Biochemist: The target is the MH1 domain of human Mothers against decapentaplegic homolog 1: PAVKRLLGWKQGDEEEKWAEKAVDALVKKLKKKKGAMEELEKALSCPGQPSNCVTIPRSLDGRLQVSHRKGLPHVIYCRVWRWPDLQSHHELKPLECCEFPFGSKQKEVCINPYHYKRVESPVLP

The starting design is a 90-residue minibinder: SYKNLSKKEKKPLGRILRRIGRRLARRVRRLLDDYGHKLTIYELEDFNYRLDNIRFFLEEVDDANYDDIIDVFEELEQRIVSLVMEKEAQ

Here is the predicted structure of the unmutated complex.
Amino acid sequence: PAVKRLLGWKQGDEEEKWAEKAVDALVKKLKKKKGAMEELEKALSCPGQPSNCVTIPRSLDGRLQVSHRKGLPHVIYCRVWRWPDLQSHHELKPLECCEFPFGSKQKEVCINPYHYKRVESPVLP
Amino acid sequence: SYKNLSKKEKKPLGRILRRIGRRLARRVRRLLDDYGHKLTIYELEDFNYRLDNIRFFLEEVDDANYDDIIDVFEELEQRIVSLVMEKEAQ
């Protein structure tokens, strides 16, 4: 399907296999929500156009389990579709249009990768 | 079973479970206070985020989710301890 075609633009062998599992997990969640798959496809196909939040339920510790790995959901999907070298959520800032940004005290979190912009992490070393 | 109780009957059990969860949260907080100087600001923010997220759901703790909440507290605690030990070995 369309999801597999989108994964064909990714790079990396073992990360590609894990990324496929991450996308499959997202598709399973979004199929239960009216219009969510269509909104995600719109955002990915037309990045310059405005798009709505695409949300999933926030877990108990805020992380998403994909296979044997856990990570923050917005980081996972920003890495899959925008920045394969993204290291942490400290490199991301939500756009003002995002109604369910990472960091808000809400039971849903937006994973639309075009609702986040990449920034330099605050200096660590 | 817990599921068959009315909301009024479940209220005292929920308070007990929240008290236990708050004690676990304080134990994790104490680890961060005692060993946080060994962690980067990013590591501290990530651990604090996870702790706060678990505490957010603690207000709705019941028999159905209690074990899961305990599991995520223990996982967080184990991760903090492991990271501190890793940094001390360097």
């Amino acid at each position: 399907p369309a999801v597999k075609r989108l994964l064909g633009w990714k790079q990396g062998d073992e990360e590609e296999k894990w990324a496929e599992k991450a996308v499959d997990a997202l598709v399973k969640k979004l199929k239960k929500k009216k219009g969510a798959m269509e909104e995600l496809e719109k955002a990915l196909s037309c990045p310059g156009q405005p798009s709505n939040c695409v949300t999933i339920p926030r877990s108990l510790d805020g992380r998403l389990q994909v296979s044997h790995r856990k990570g923050l959901p917005h980081v996972i999907y920003c890495r899959v579709w925008r920045w394969p070298d993204l290291q942490s959520h400290h490199e991301l800032k939500p756009l003002e249009c995002c109604e369910f940004p990472f960091g808000s005290k809400q039971k849903e979190v937006c994973i639309n990768p075009y609702h986040y912009k990449r920034v330099e992490s605050p200096v660590l070393p | 079973s817990y599921k068959n109780l009315s909301k009024k009957e479940k209220k005292p059990l929920g308070r007990i479970l929240r008290r236990i969860g708050r004690r676990l949260a304080r134990r994790v907080r104490r680890l961060l206070d005692d060993y946080g100087h060994k962690l980067t600001i990013y590591e501290l923010e990530d651990f604090n985020y996870r702790l706060d997220n678990i505490r957010f759901f603690l207000e709705e703790v019941d028999d159905a989710n209690y074990d899961d909440i305990i599991d995520v507290f223990e996982e967080l605690e184990q991760r903090i301890v492991s990271l501190v030990m890793e940094k001390e070995a360097q």

Where do they meet?

Structural biologist: The binder's second and third helices lie against a site made mostly of loops. It includes the target's R58 to R63 loop, K70, L72, H89, H90, F102 and K107. All structures and mutation effects here are computed predictions rather than measurements.

Biochemist: Is the binder likely to gain or lose affinity with N to E at position 48?

Structural biologist: Likely to gain a great deal, so this mutant becomes the current lead. Neither residue at this second-helix position keeps contact with the target. Elsewhere, binder V61 settles against target K107, while binder E60 loses its salt bridge to that lysine. These shifts don't readily explain so large a gain.

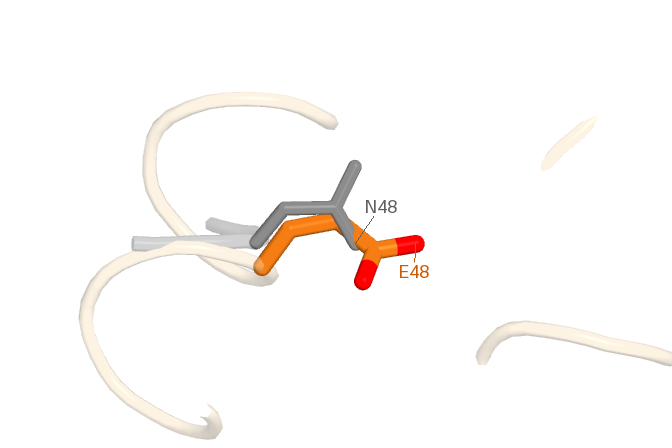
Position 48 of the binder, with the old N in gray and the new E in orange; target residues, otherwise blue, are too distant to appear. Each close-up shows one of several predicted models, with close polar atoms joined by dashes; a bond that most other predictions lack is treated as absent in the text.

Biochemist: Is R to D at position 50 predicted to weaken or strengthen binding?

Structural biologist: It is predicted to weaken it sharply. Binder R50, on the second helix, rests against target D61 and R63, despite sharing the latter's charge. With aspartate, the binder cannot be placed reliably. The long, positive side chain probably suits the spot beside target D61.

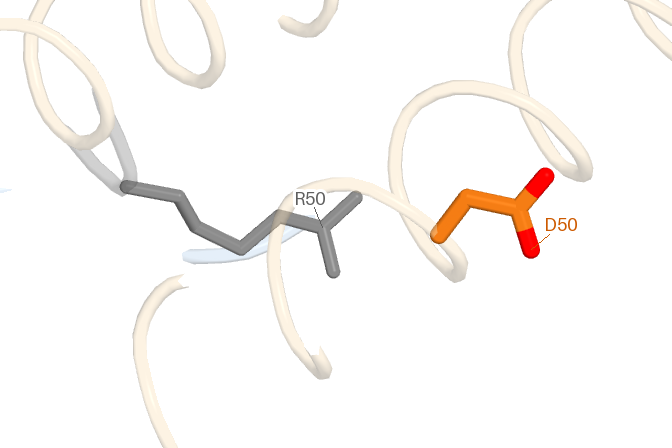
R to D at position 50, with the old binder overlaid on the new pose and no target residue in range.

Biochemist: Is modelled binding gained or reduced with D to W at position 63?

Structural biologist: Greatly reduced, in the prediction. Binder D63 sits in a loop and only grazes target K107, yet the mutant has no dependable bound arrangement. That faint contact doesn't explain the loss; perhaps the loop cannot accommodate a bulky ring.

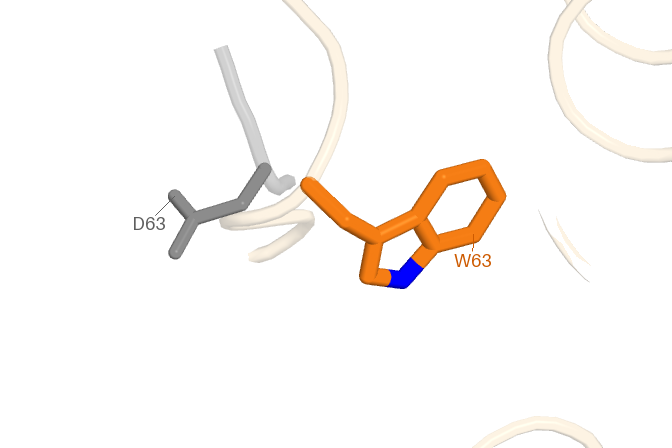
D to W at position 63, with the old binder overlaid on the new pose and no target residue nearby.

Biochemist: What happens to complex formation with E to S at position 45, D to M at 46 and R to D at 79?

Structural biologist: It is predicted to be favoured, and all three join the current lead. On the second helix, M46 lies against target R63 and L72, where aspartate had no lasting contact. S45 brushes target H89 as well as H90, which glutamate already skimmed. On the third helix, D79 just reaches target R63, whereas arginine held no contact.

Binder E60 regains its salt bridge, while binder N53 trades contacts with target R58, S59 and L60 for G62. Methionine against leucine is a plausible hydrophobic gain, but no single mutation can take the credit.

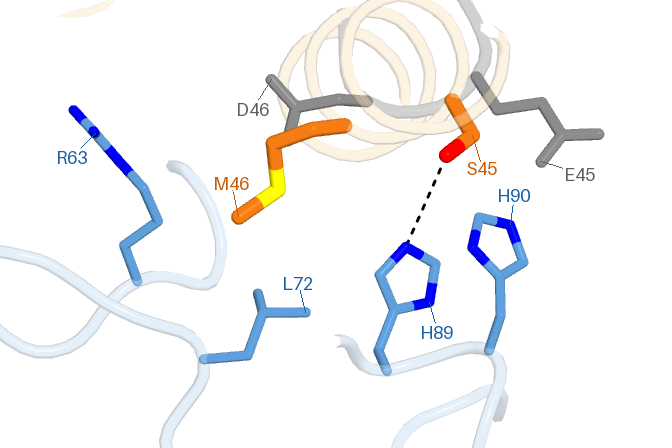
D to M at position 46 and E to S at 45, with target R63, L72, H89 and H90.

Biochemist: Would you expect F to I at position 57 to be affinity-enhancing, affinity-reducing or neutral?

Structural biologist: Strongly affinity-reducing, by prediction. Binder F57, on the second helix, spans target R58, S59 and L60, while isoleucine reaches only L60. Binder F56 and E60 also let go of target K107, and binder I69 leaves target L60, though some contacts form elsewhere. The broad ring seems to seat the binder on this loop.

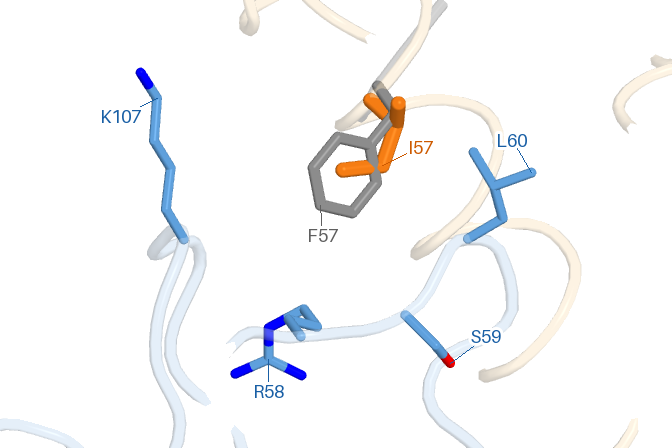
F to I at position 57, with target R58, S59, L60 and K107.

Biochemist: Is affinity likely to rise or fall with N to S at position 53, F to Y at 56 and E to D at 60?

Structural biologist: Likely neither; predicted affinity holds, and the current lead stays. All three sit on the second helix. Binder N53 lies against target D61 and G62; serine keeps D61 and hydrogen-bonds to R58 and the L60 and G62 backbone. Binder F56 covers target K105 to K107, while tyrosine keeps only K105, adding a backbone hydrogen bond. Binder D60 preserves the salt bridge to target K107. The new bonds may offset lost packing, including that of binder F57 on target R58 and S59.

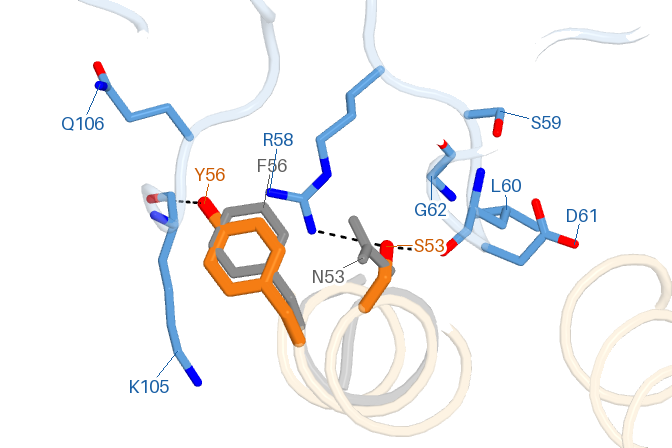
N to S at position 53 and F to Y at 56, with target R58 through G62, K105 and Q106.

Biochemist: Does D to E at position 52 weaken or strengthen predicted binding?

Structural biologist: Neither; it is computed to stay about steady, so the mutation isn't kept. The longer glutamate reaches from the second helix to form a salt bridge with target K105, where aspartate had no regular partner. Other contacts come and go, and an exposed charge pair often earns little because water competes for both partners.

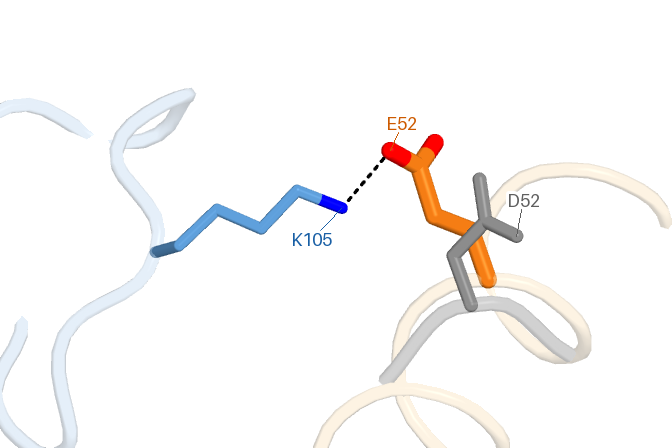
D to E at position 52, with target K105.

Biochemist: Is binding expected to be gained or reduced with N to D at position 65?

Structural biologist: Gained, in the prediction, and the current lead takes on D65. This loop position has no persistent target contact before or after. Binder V61 again meets target K107 as the salt bridge from binder E60 disappears, but the contacts leave the cause unclear.

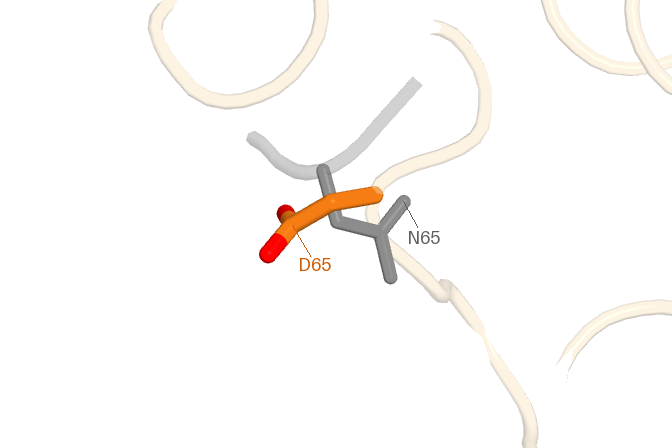
N to D at position 65, with no target residue close enough to draw.

Biochemist: How would complex formation respond to N to G at position 4, D to E at 52 and F to Y at 56?

Structural biologist: It is predicted to be disfavoured. Loop position 4 stays out of contact, E52 adds its salt bridge to target K105, and Y56 covers target K105 to K107 as phenylalanine does. Binder N53 even gains backbone hydrogen bonds. Nothing there explains the decline or singles out one mutation.

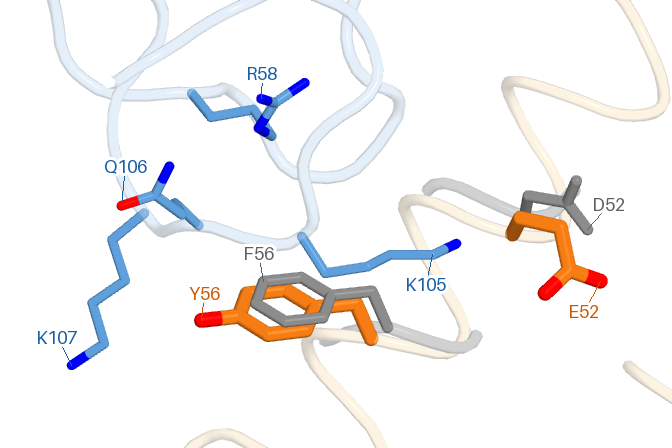
F to Y at position 56 and D to E at 52, with target R58, K105, Q106 and K107.

Biochemist: How would you classify R to N at position 50?

Structural biologist: As severely affinity-reducing, in the model. In the current lead, R50 lies against target D61 and R63 and forms a salt bridge with D61. Asparagine leaves no trustworthy placement. Since neutral and acidic replacements both fail, losing arginine's reach and charge is the likelier cause than repulsion alone.

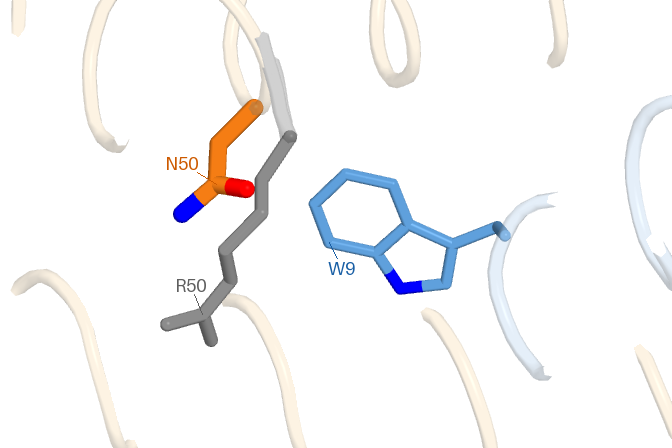
R to N at position 50, with the old binder overlaid on the new pose and target W9 drawn.

Biochemist: Is F to D at position 56 likely to gain or lose affinity?

Structural biologist: Likely to lose it. The ring's packing along target K105, Q106 and K107 gives way to salt bridges with target R58 and K105, and binder V61 comes off target K107. Lysines have long hydrocarbon stems, and covering them appears to matter more here than pairing charges.

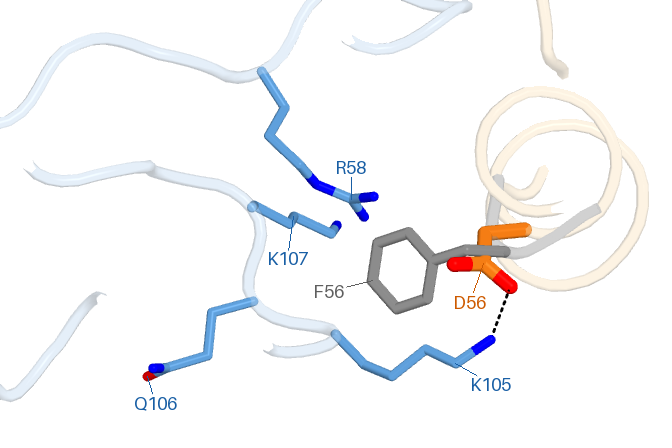
F to D at position 56, with target R58, K105, Q106 and K107.

Biochemist: Does F to Y at position 56, alone, weaken or strengthen modelled binding?

Structural biologist: Neither; predicted binding is about steady, and phenylalanine stays. Tyrosine retains target K105 and Q106, though not K107, so either ring seems adequate. The decline with the mutations at 4, 52 and 56 therefore probably involves the other two or the combination.

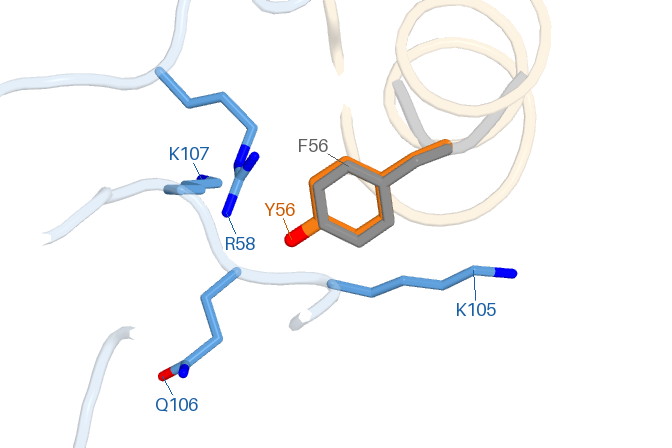
F to Y at position 56, with target R58, K105, Q106 and K107.

Biochemist: Is predicted binding gained or reduced with N to D at position 53?

Structural biologist: Heavily reduced, as modelled. Binder N53 hydrogen-bonds to target R58 and sits against D61 and G62; with aspartate, the binder's position becomes uncertain. The shapes are similar, so I suspect the negative charge beside target D61. That fits neutral serine being tolerated, albeit alongside other mutations.

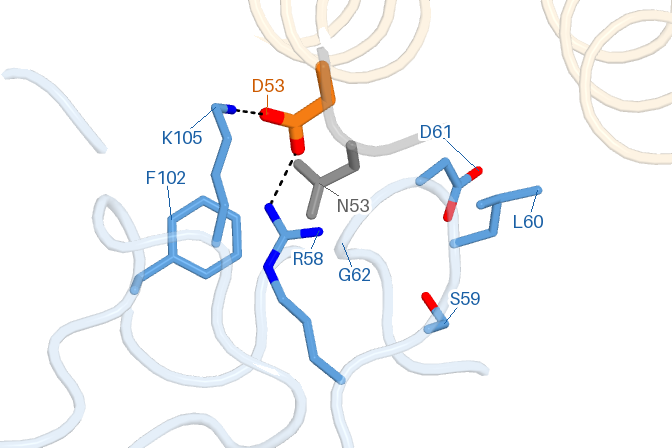
N to D at position 53, with target R58 through G62, F102 and K105.

Biochemist: What is the prediction for complex formation with I to M at position 69?

Structural biologist: It is predicted to be essentially unaffected, so isoleucine stays. Binder I69, on the third helix, presses against target L60, which methionine only skims. Binder I41 and Y42 gain contacts near the target's C-terminal end, which may compensate.

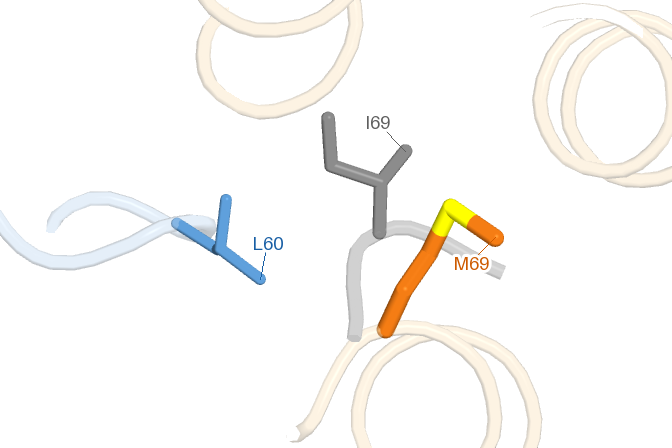
I to M at position 69, with target L60.

Biochemist: Which design ranks highest overall?

Structural biologist: The current lead, with this sequence: SYKNLSKKEKKPLGRILRRIGRRLARRVRRLLDDYGHKLTIYELSMFEYRLDNIRFFLEEVDDADYDDIIDVFEELEQDIVSLVMEKEAQ

It carries E to S at position 45, D to M at 46, N to E at 48, N to D at 65 and R to D at 79. It ranks far above the start, and its interface is predicted with confidence.

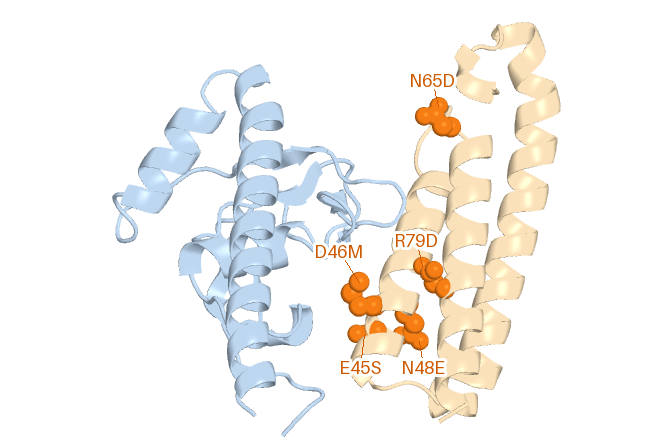
The final complex, with the target pale blue, the binder pale orange and side chains that differ from the start as orange spheres.

Biochemist: What does this target want from a binder?

Structural biologist: The predictions favour a close fit around the target's R58 to R63 loop: arginine at binder position 50, a small neutral polar residue at 53 and phenylalanine at 57. They also favour an aromatic ring at 56, against the target's K105 to K107 stretch. Binder Y42, Y49, I54, V72 and E75 also line the interface, though no mutant tests them. Position 69 accepts isoleucine or methionine, and M46 is supported only together with S45 and D79. Acidic residues at 48 and 65 help without steady contact.

The predictions argue against replacing R50 with a short side chain, or placing aspartate at 53 or 56, isoleucine at 57 or tryptophan at 63. They favour keeping aromatic packing over trading it for salt bridges.